# A minibinder against a bacterial DUF1320 domain-containing protein

The target is a bacterial DUF1320 domain-containing protein, or possibly one domain of it.

Target sequence: MAYSDDDDLLLQISFADLARLSGDDTGSAIDYDRISEARRNSDALIDSFLSGRYMLPLESVPEIIRTISIDLTVYFLHEYRYRDSMIPTAIVALRVNSERVLSMIQKGDLVLFESNSNPPEIITNKTGYKIFKGNKTDVFFS

Starting minibinder: ISPIMNALERTHSYEMIFLAVELGKLIKNGGSDEEKQKVIREMEEVNEKYKKLYKEIEEEERRQQ

Folding the sequences together gives this model.
Amino acid sequence: MAYSDDDDLLLQISFADLARLSGDDTGSAIDYDRISEARRNSDALIDSFLSGRYMLPLESVPEIIRTISIDLTVYFLHEYRYRDSMIPTAIVALRVNSERVLSMIQKGDLVLFESNSNPPEIITNKTGYKIFKGNKTDVFFS
Amino acid sequence: ISPIMNALERTHSYEMIFLAVELGKLIKNGGSDEEKQKVIREMEEVNEKYKKLYKEIEEEERRQQ
């Protein structure tokens, strides 16, 4: 099942950067077959964590799952591009952190559809960080 | 913005998720007010850490223009 699409990626990473990650150093053209391959790998990994607790395919895609799909896709694009070189620590962290969240979901520490049923709000001092309210998760973007 | 900057912003969000799960467990299991406040303070510290980091990156990018 596809948990994200090309438009989701383009909201996070510029066209030129995606073109470079998919193999065009000039930044002129995105190789969408390469992107699709990375996404399939990402979504298969997600499915492997979910299959023991959730019936697949999911009836709807929670925002946290969409976010993880995007982050893992970015990781796999770097893994393909830099197979014989070191992947930046910040990019490796995308996989490490997303798998940690997936493990929390697998164990039941984080419940995907409970946010549709009046979960406790998480209060922050200065911003409306609403990590799990309803079907939405607020994230930091600059 | 670069994939590196995007990844950094995402790591900020993931750290907040980890702390939110911790706080949720305290609420569900009847944790003390002190335990809950400790987690909330850690969340504030994480936000300040990344706010400072974003400012440093923005200043460095401005100097390279």

All structures and binding effects described here are computed, and none has been measured.

## Helix 1 around position 3

The first design carries P3→A and scores about level with the start. The binder's proline rests against target I13 and D17, whereas alanine only grazes D17, and binder N6 gains a hydrogen bond to target Q12. Either the proline contacts matter little or the new bond compensates. The start remains the best design so far.

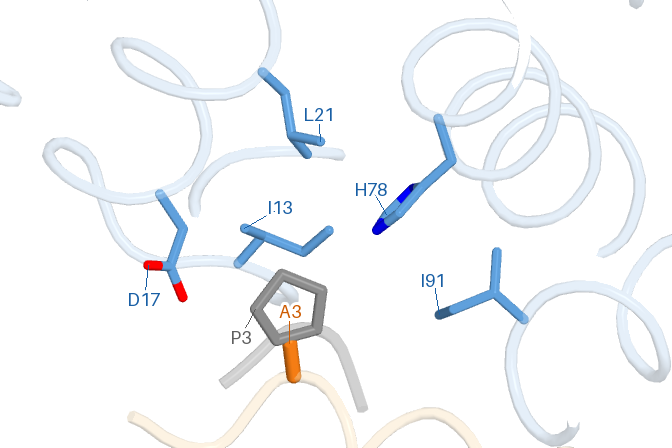
P3→A near target I13 and D17, with the old side chain in gray, the new one in orange and target residues in blue. Dashes in these pictures mark polar contacts in a single prediction; the text goes by what most predictions agree on, which may be fewer bonds.

Combining P3→F, M16→G and V21→A is predicted to diminish binding sharply. The binder moves, and its F3 reaches target D17, H78 and I91. But G16 loses methionine's contact with target Y129, and A21 trades target M104 and L110 for F141. Lost hydrophobic surface and a helix-loosening glycine could both contribute.

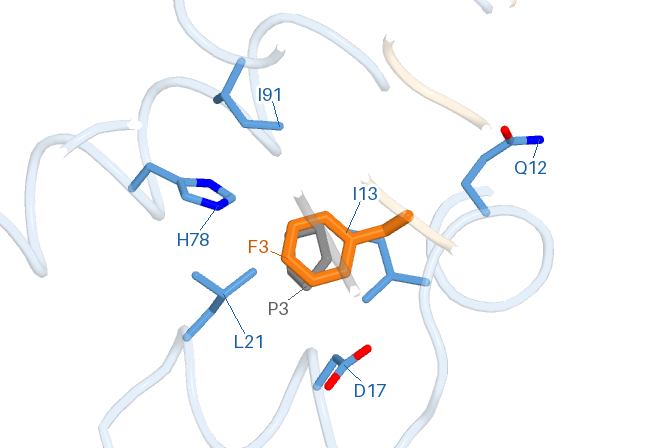
P3→F with target I13, D17, H78 and I91.

## The middle of helix 1

With I1→V, R10→Y and F18→Y, the binder is far less likely to bind, by the model, and cannot be placed reliably. In the start, its R10 forms a salt bridge with target D71 and a hydrogen bond to Q12, while its F18 lies against target N97, R100, V101 and M104. Tyrosine removes the charge at one site and adds a hydroxyl to a partly greasy patch at the other. Either seems costlier than shortening binder I1, which hardly reaches the target.

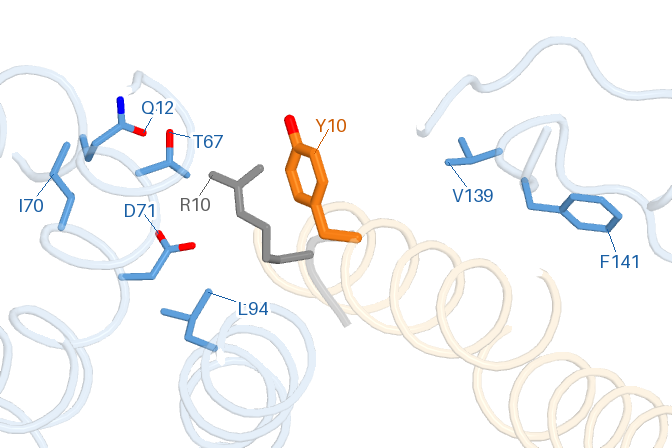
R10→Y with target Q12, T67, D71 and L94.

T11→I, Y14→D and V21→A together score far below the start, with no dependable binding geometry. Binder T11 is peripheral, but Y14 hydrogen-bonds to target D71 and lies against N97, S98 and V101. Aspartate would remove the ring and bring a negative charge near D71, a plausible liability, though the simultaneous trimming of binder V21 clouds the cause.

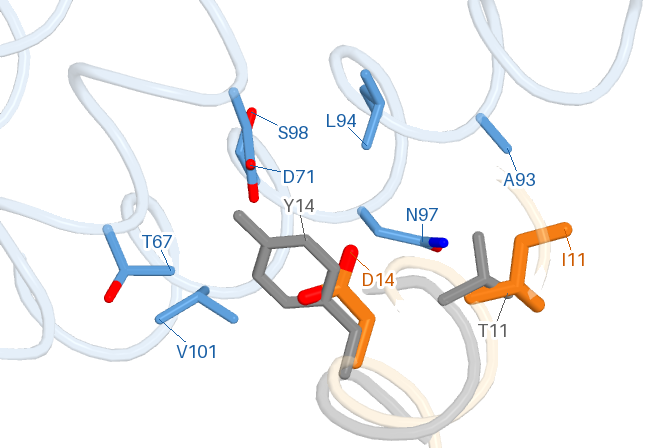
Y14→D and T11→I, laid onto the earlier design's pose, with target D71, A93, N97 and V101.

The design with S13→I, Y14→F and F18→L is expected to be a much weaker binder, and its position is unresolved. Binder S13 has no lasting contact to lose. Phenylalanine keeps the ring at 14 but cannot hydrogen-bond to target D71, and leucine offers less flat surface to target V101 and M104. The hydroxyl may matter, but it is not tested alone.

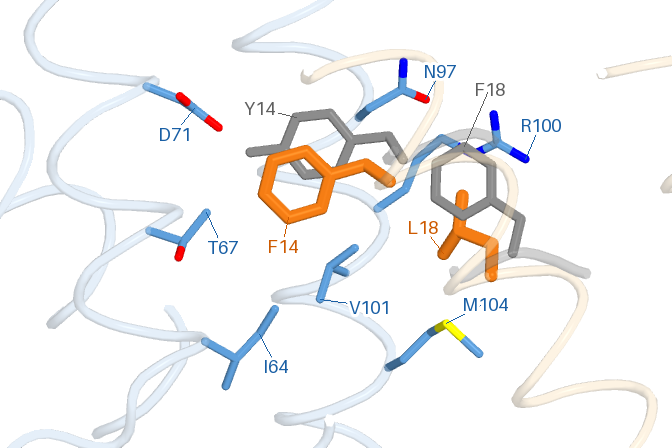
Y14→F and F18→L with target D71, N97, V101 and M104.

Next, I4→L, A7→M and Y14→Q are predicted to diminish binding greatly, again leaving the placement uncertain. Originally, binder I4 meets target P88 and I91, and A7 sits against target A90 and L94, where methionine may be too large. Glutamine at 14 can donate a hydrogen bond but lacks tyrosine's reach and ring.

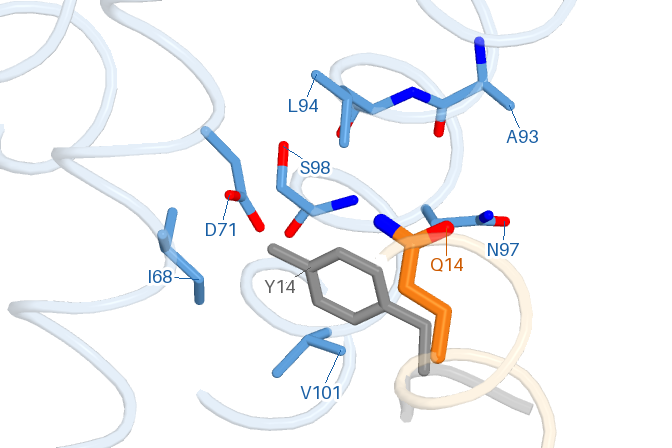
Y14→Q, laid onto the earlier design's pose, with target D71, N97, S98 and V101.

## Helix 2 and the length of helix 1

E44→R leaves predicted binding essentially unchanged and is not kept. Neither side chain at this position in the binder's second helix makes lasting contact with the target, which probably explains why reversing the charge does so little.

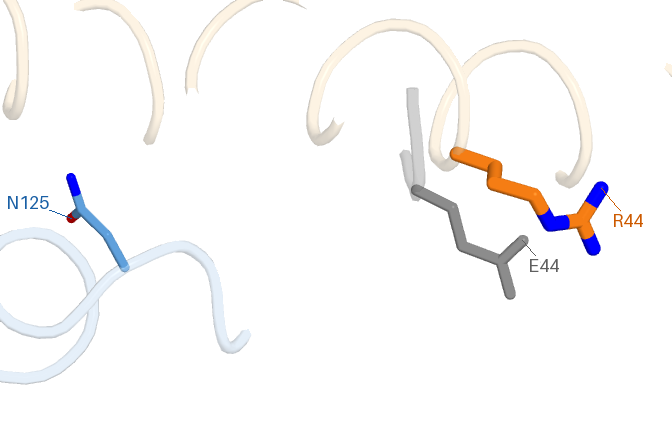
E44→R with target N125.

P3→S, H12→R and K25→L yield a design that scores below the start. The binder settles differently, and its S3 hydrogen-bonds to target D17 but gives up I13. Its R12 loses histidine's faint contact with target Y129, while L25 still touches target D109 but cannot form lysine's salt bridge. No one loss can be singled out.

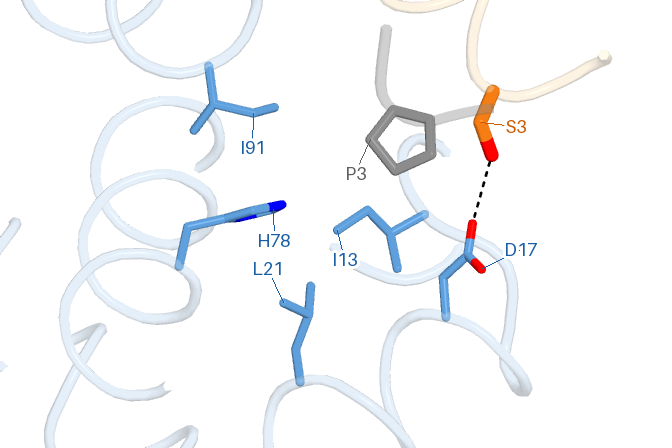
P3→S with target I13 and D17.

The model finds binding much less likely with N6→D, E9→N and F18→W, and offers no trustworthy arrangement. Binder N6 only brushes target Q12 and I13, and E9 has no regular partner. Tryptophan may be too broad for the site beside target V101 and M104, or the new acid at 6 may be unwelcome near target D71.

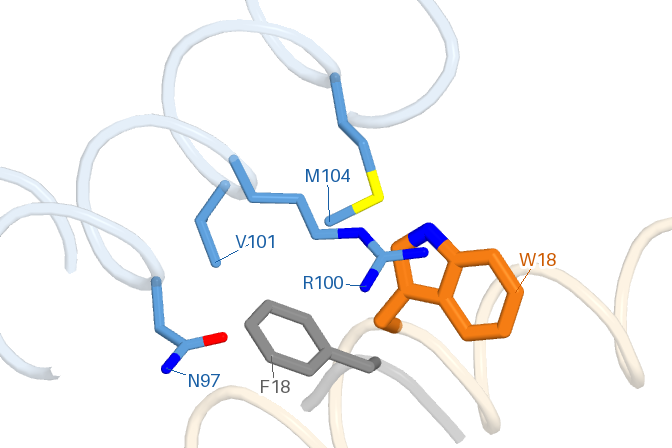
F18→W with target N97, R100, V101 and M104.

P3→G, I17→L and N47→R score roughly the same as the start, which stays the best design so far. With the binder repositioned, its G3 only skims target Q12 and D17, L17 keeps target F132 and adds V101, and R47 exchanges target Y129 for T137 and D138. These positions seem accommodating, although gains and losses could be cancelling.

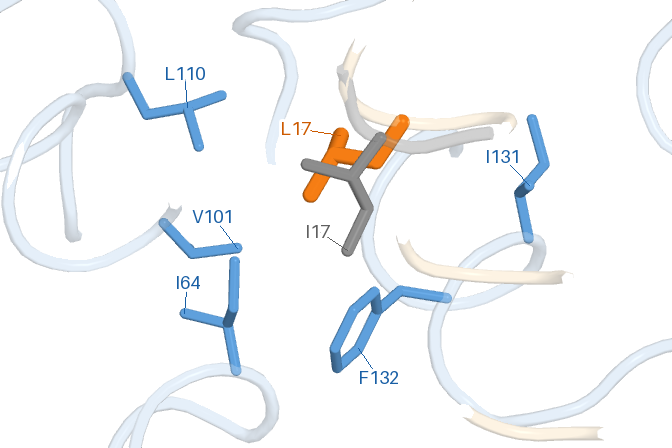
I17→L with target V101 and F132.

## Position 4 and the helix 1 contact face

On its own, I4→A is predicted to diminish binding. The binder's isoleucine covers target P88 and I91, and alanine maintains neither contact. Since nothing else is mutated, this is good evidence that the small hydrophobic patch is worth covering.

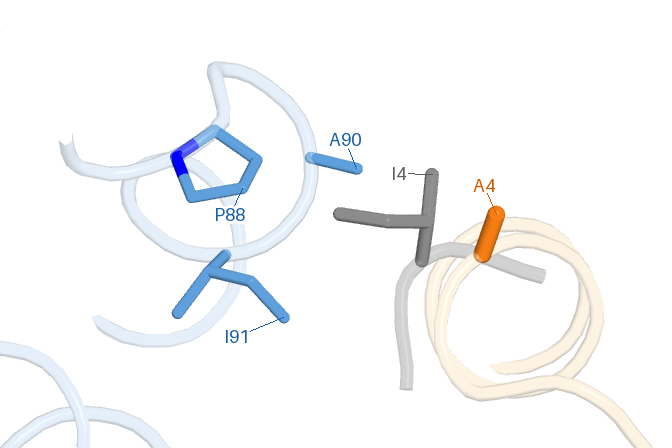
I4→A with target P88, A90 and I91.

A much weaker binder is expected from S2→A, I4→H and A20→P. Binder A2 loses a marginal contact with target D17, and the more polar H4 leaves target P88 and I91. Binder P20 meets target F141, but a proline within a helix interrupts backbone hydrogen bonding and may distort it. The binder moves, and a new hydrogen bond from its Y14 to target S98 is apparently too little compensation.

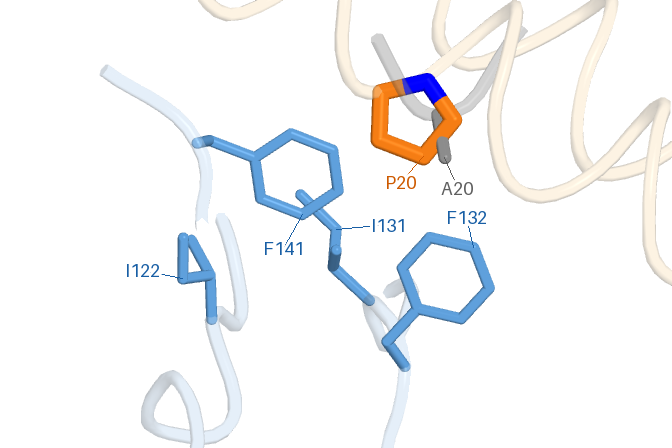
A20→P with target I122, F132 and F141.

I4→S, R10→Y and S13→K also score far below the start. The binder docks in a different way, with S4 off the target and Y10 retaining only target L94 of arginine's partners. Binder K13, at a formerly idle position, takes over the salt bridge to target D71 and touches T67, T124 and Y129. Pairing a positive charge with D71 does not seem sufficient in itself.

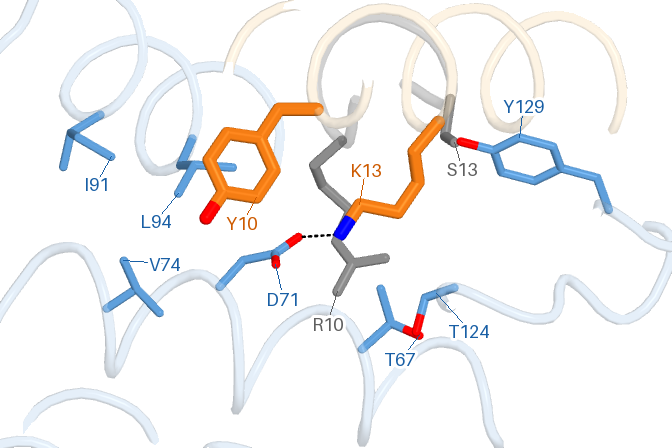
R10→Y and S13→K with target T67, D71, L94 and Y129.

## The N-terminal end and outlying positions

The single mutation N6→Y is predicted to boost binding, and this becomes the best design so far. Where the binder's asparagine only brushes target Q12 and I13, tyrosine lies against both, reaches I70, D71 and V74, and hydrogen-bonds to D71. Its ring suits the hydrophobic side chains, and its hydroxyl suits the acid among them. The binder adjusts, so that its R10 loses the hydrogen bond to target Q12 while its I1 gains backbone-to-backbone bonds with target Q12 and S14.

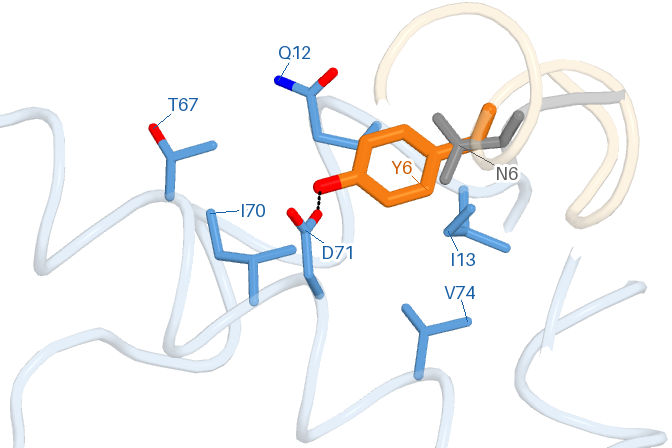
N6→Y with target Q12, I13, I70, D71 and V74.

Applied to that design, I1→A, Y6→K and E48→A give what is expected to be a weaker binder. Its K6 only grazes target L11 and Q12, and A1 loses the backbone bonds; position 48 is out of contact either way. As the binder moves, its R10 regains the bond to target Q12 and V21 meets target D109, but P3 leaves target I13 and H78. Losing tyrosine is the likeliest cause, though not an isolated one.

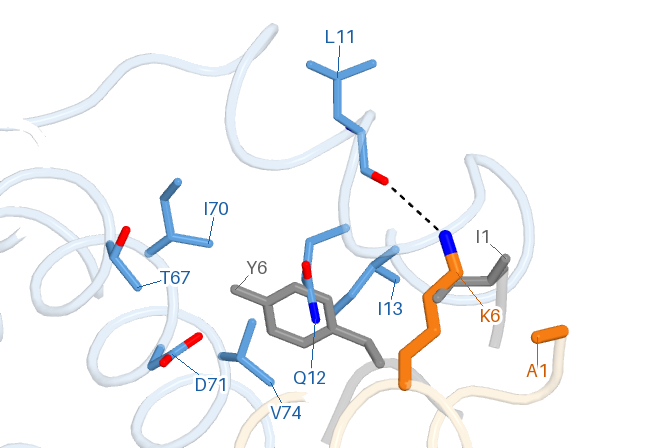
Y6→K and I1→A with target Q12, I13, D71 and V74.

I1→Q, K25→L and N47→E, also made on the Y6 design, score above it and are carried forward. Binder Q1 preserves the backbone bonds to target Q12 and S14. In the adjusted complex, binder L25 gives up the salt bridge and contact with target D109, and E47 loses a faint contact with target T127. These contacts do not explain the gain, but the salt bridge appears dispensable.

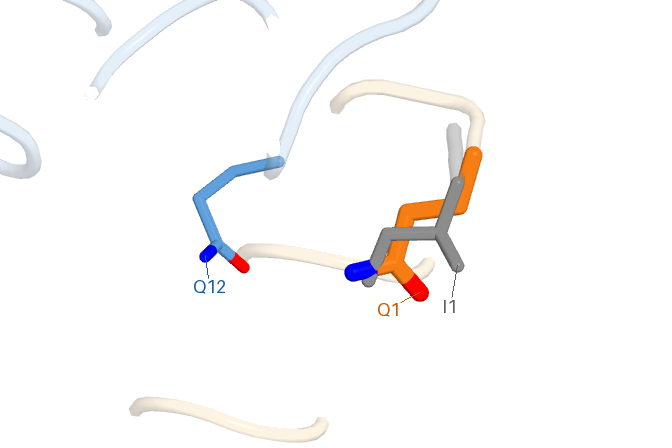
I1→Q with target Q12.

## What this target wants from a binder

The best design overall carries I1→Q, N6→Y, K25→L and N47→E. It scores far above the start, and its interface is predicted with confidence.

Final sequence: QSPIMYALERTHSYEMIFLAVELGLLIKNGGSDEEKQKVIREMEEVEEKYKKLYKEIEEEERRQQ

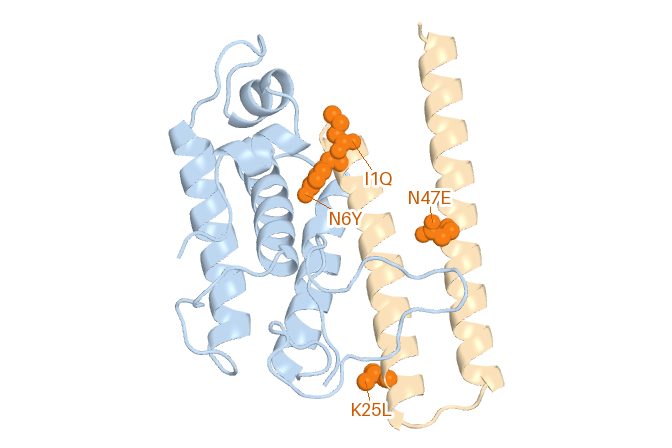
The whole final complex, with the target in pale blue, the binder in pale orange and side chains that differ from the start as orange spheres.

The predictions favor one helix presenting hydrophobic side chains around a polar group centered on target D71. The clearest preferences, each from a single mutation, are a sizeable hydrophobic residue such as isoleucine at binder position 4, over target P88 and I91, and tyrosine at 6, reaching target I13, I70, V74 and D71.

Binder R10 and Y14 complete the group at D71, with a salt bridge and a hydrogen bond. Along the same face, the predictions favor keeping a small A7 against target A90 and L94, an aromatic F18 by target R100 and M104, and a hydrophobic V21 by target M104, L110 and F141. Every design altering these five scores far lower, though always with other mutations present.

At the ends of the interface, the binder's first residue pairs its backbone with target Q12 and S14, and its K28 hydrogen-bonds to the backbone of target S142. Binder positions 3, 17, 25, 44 and 47 allow some variation. The predictions argue against small or polar residues at 4 and, more tentatively, against lysine or aspartate at 6, replacing R10, Y14 or F18 even with close relatives, and glycine or proline in the middle of helix 1.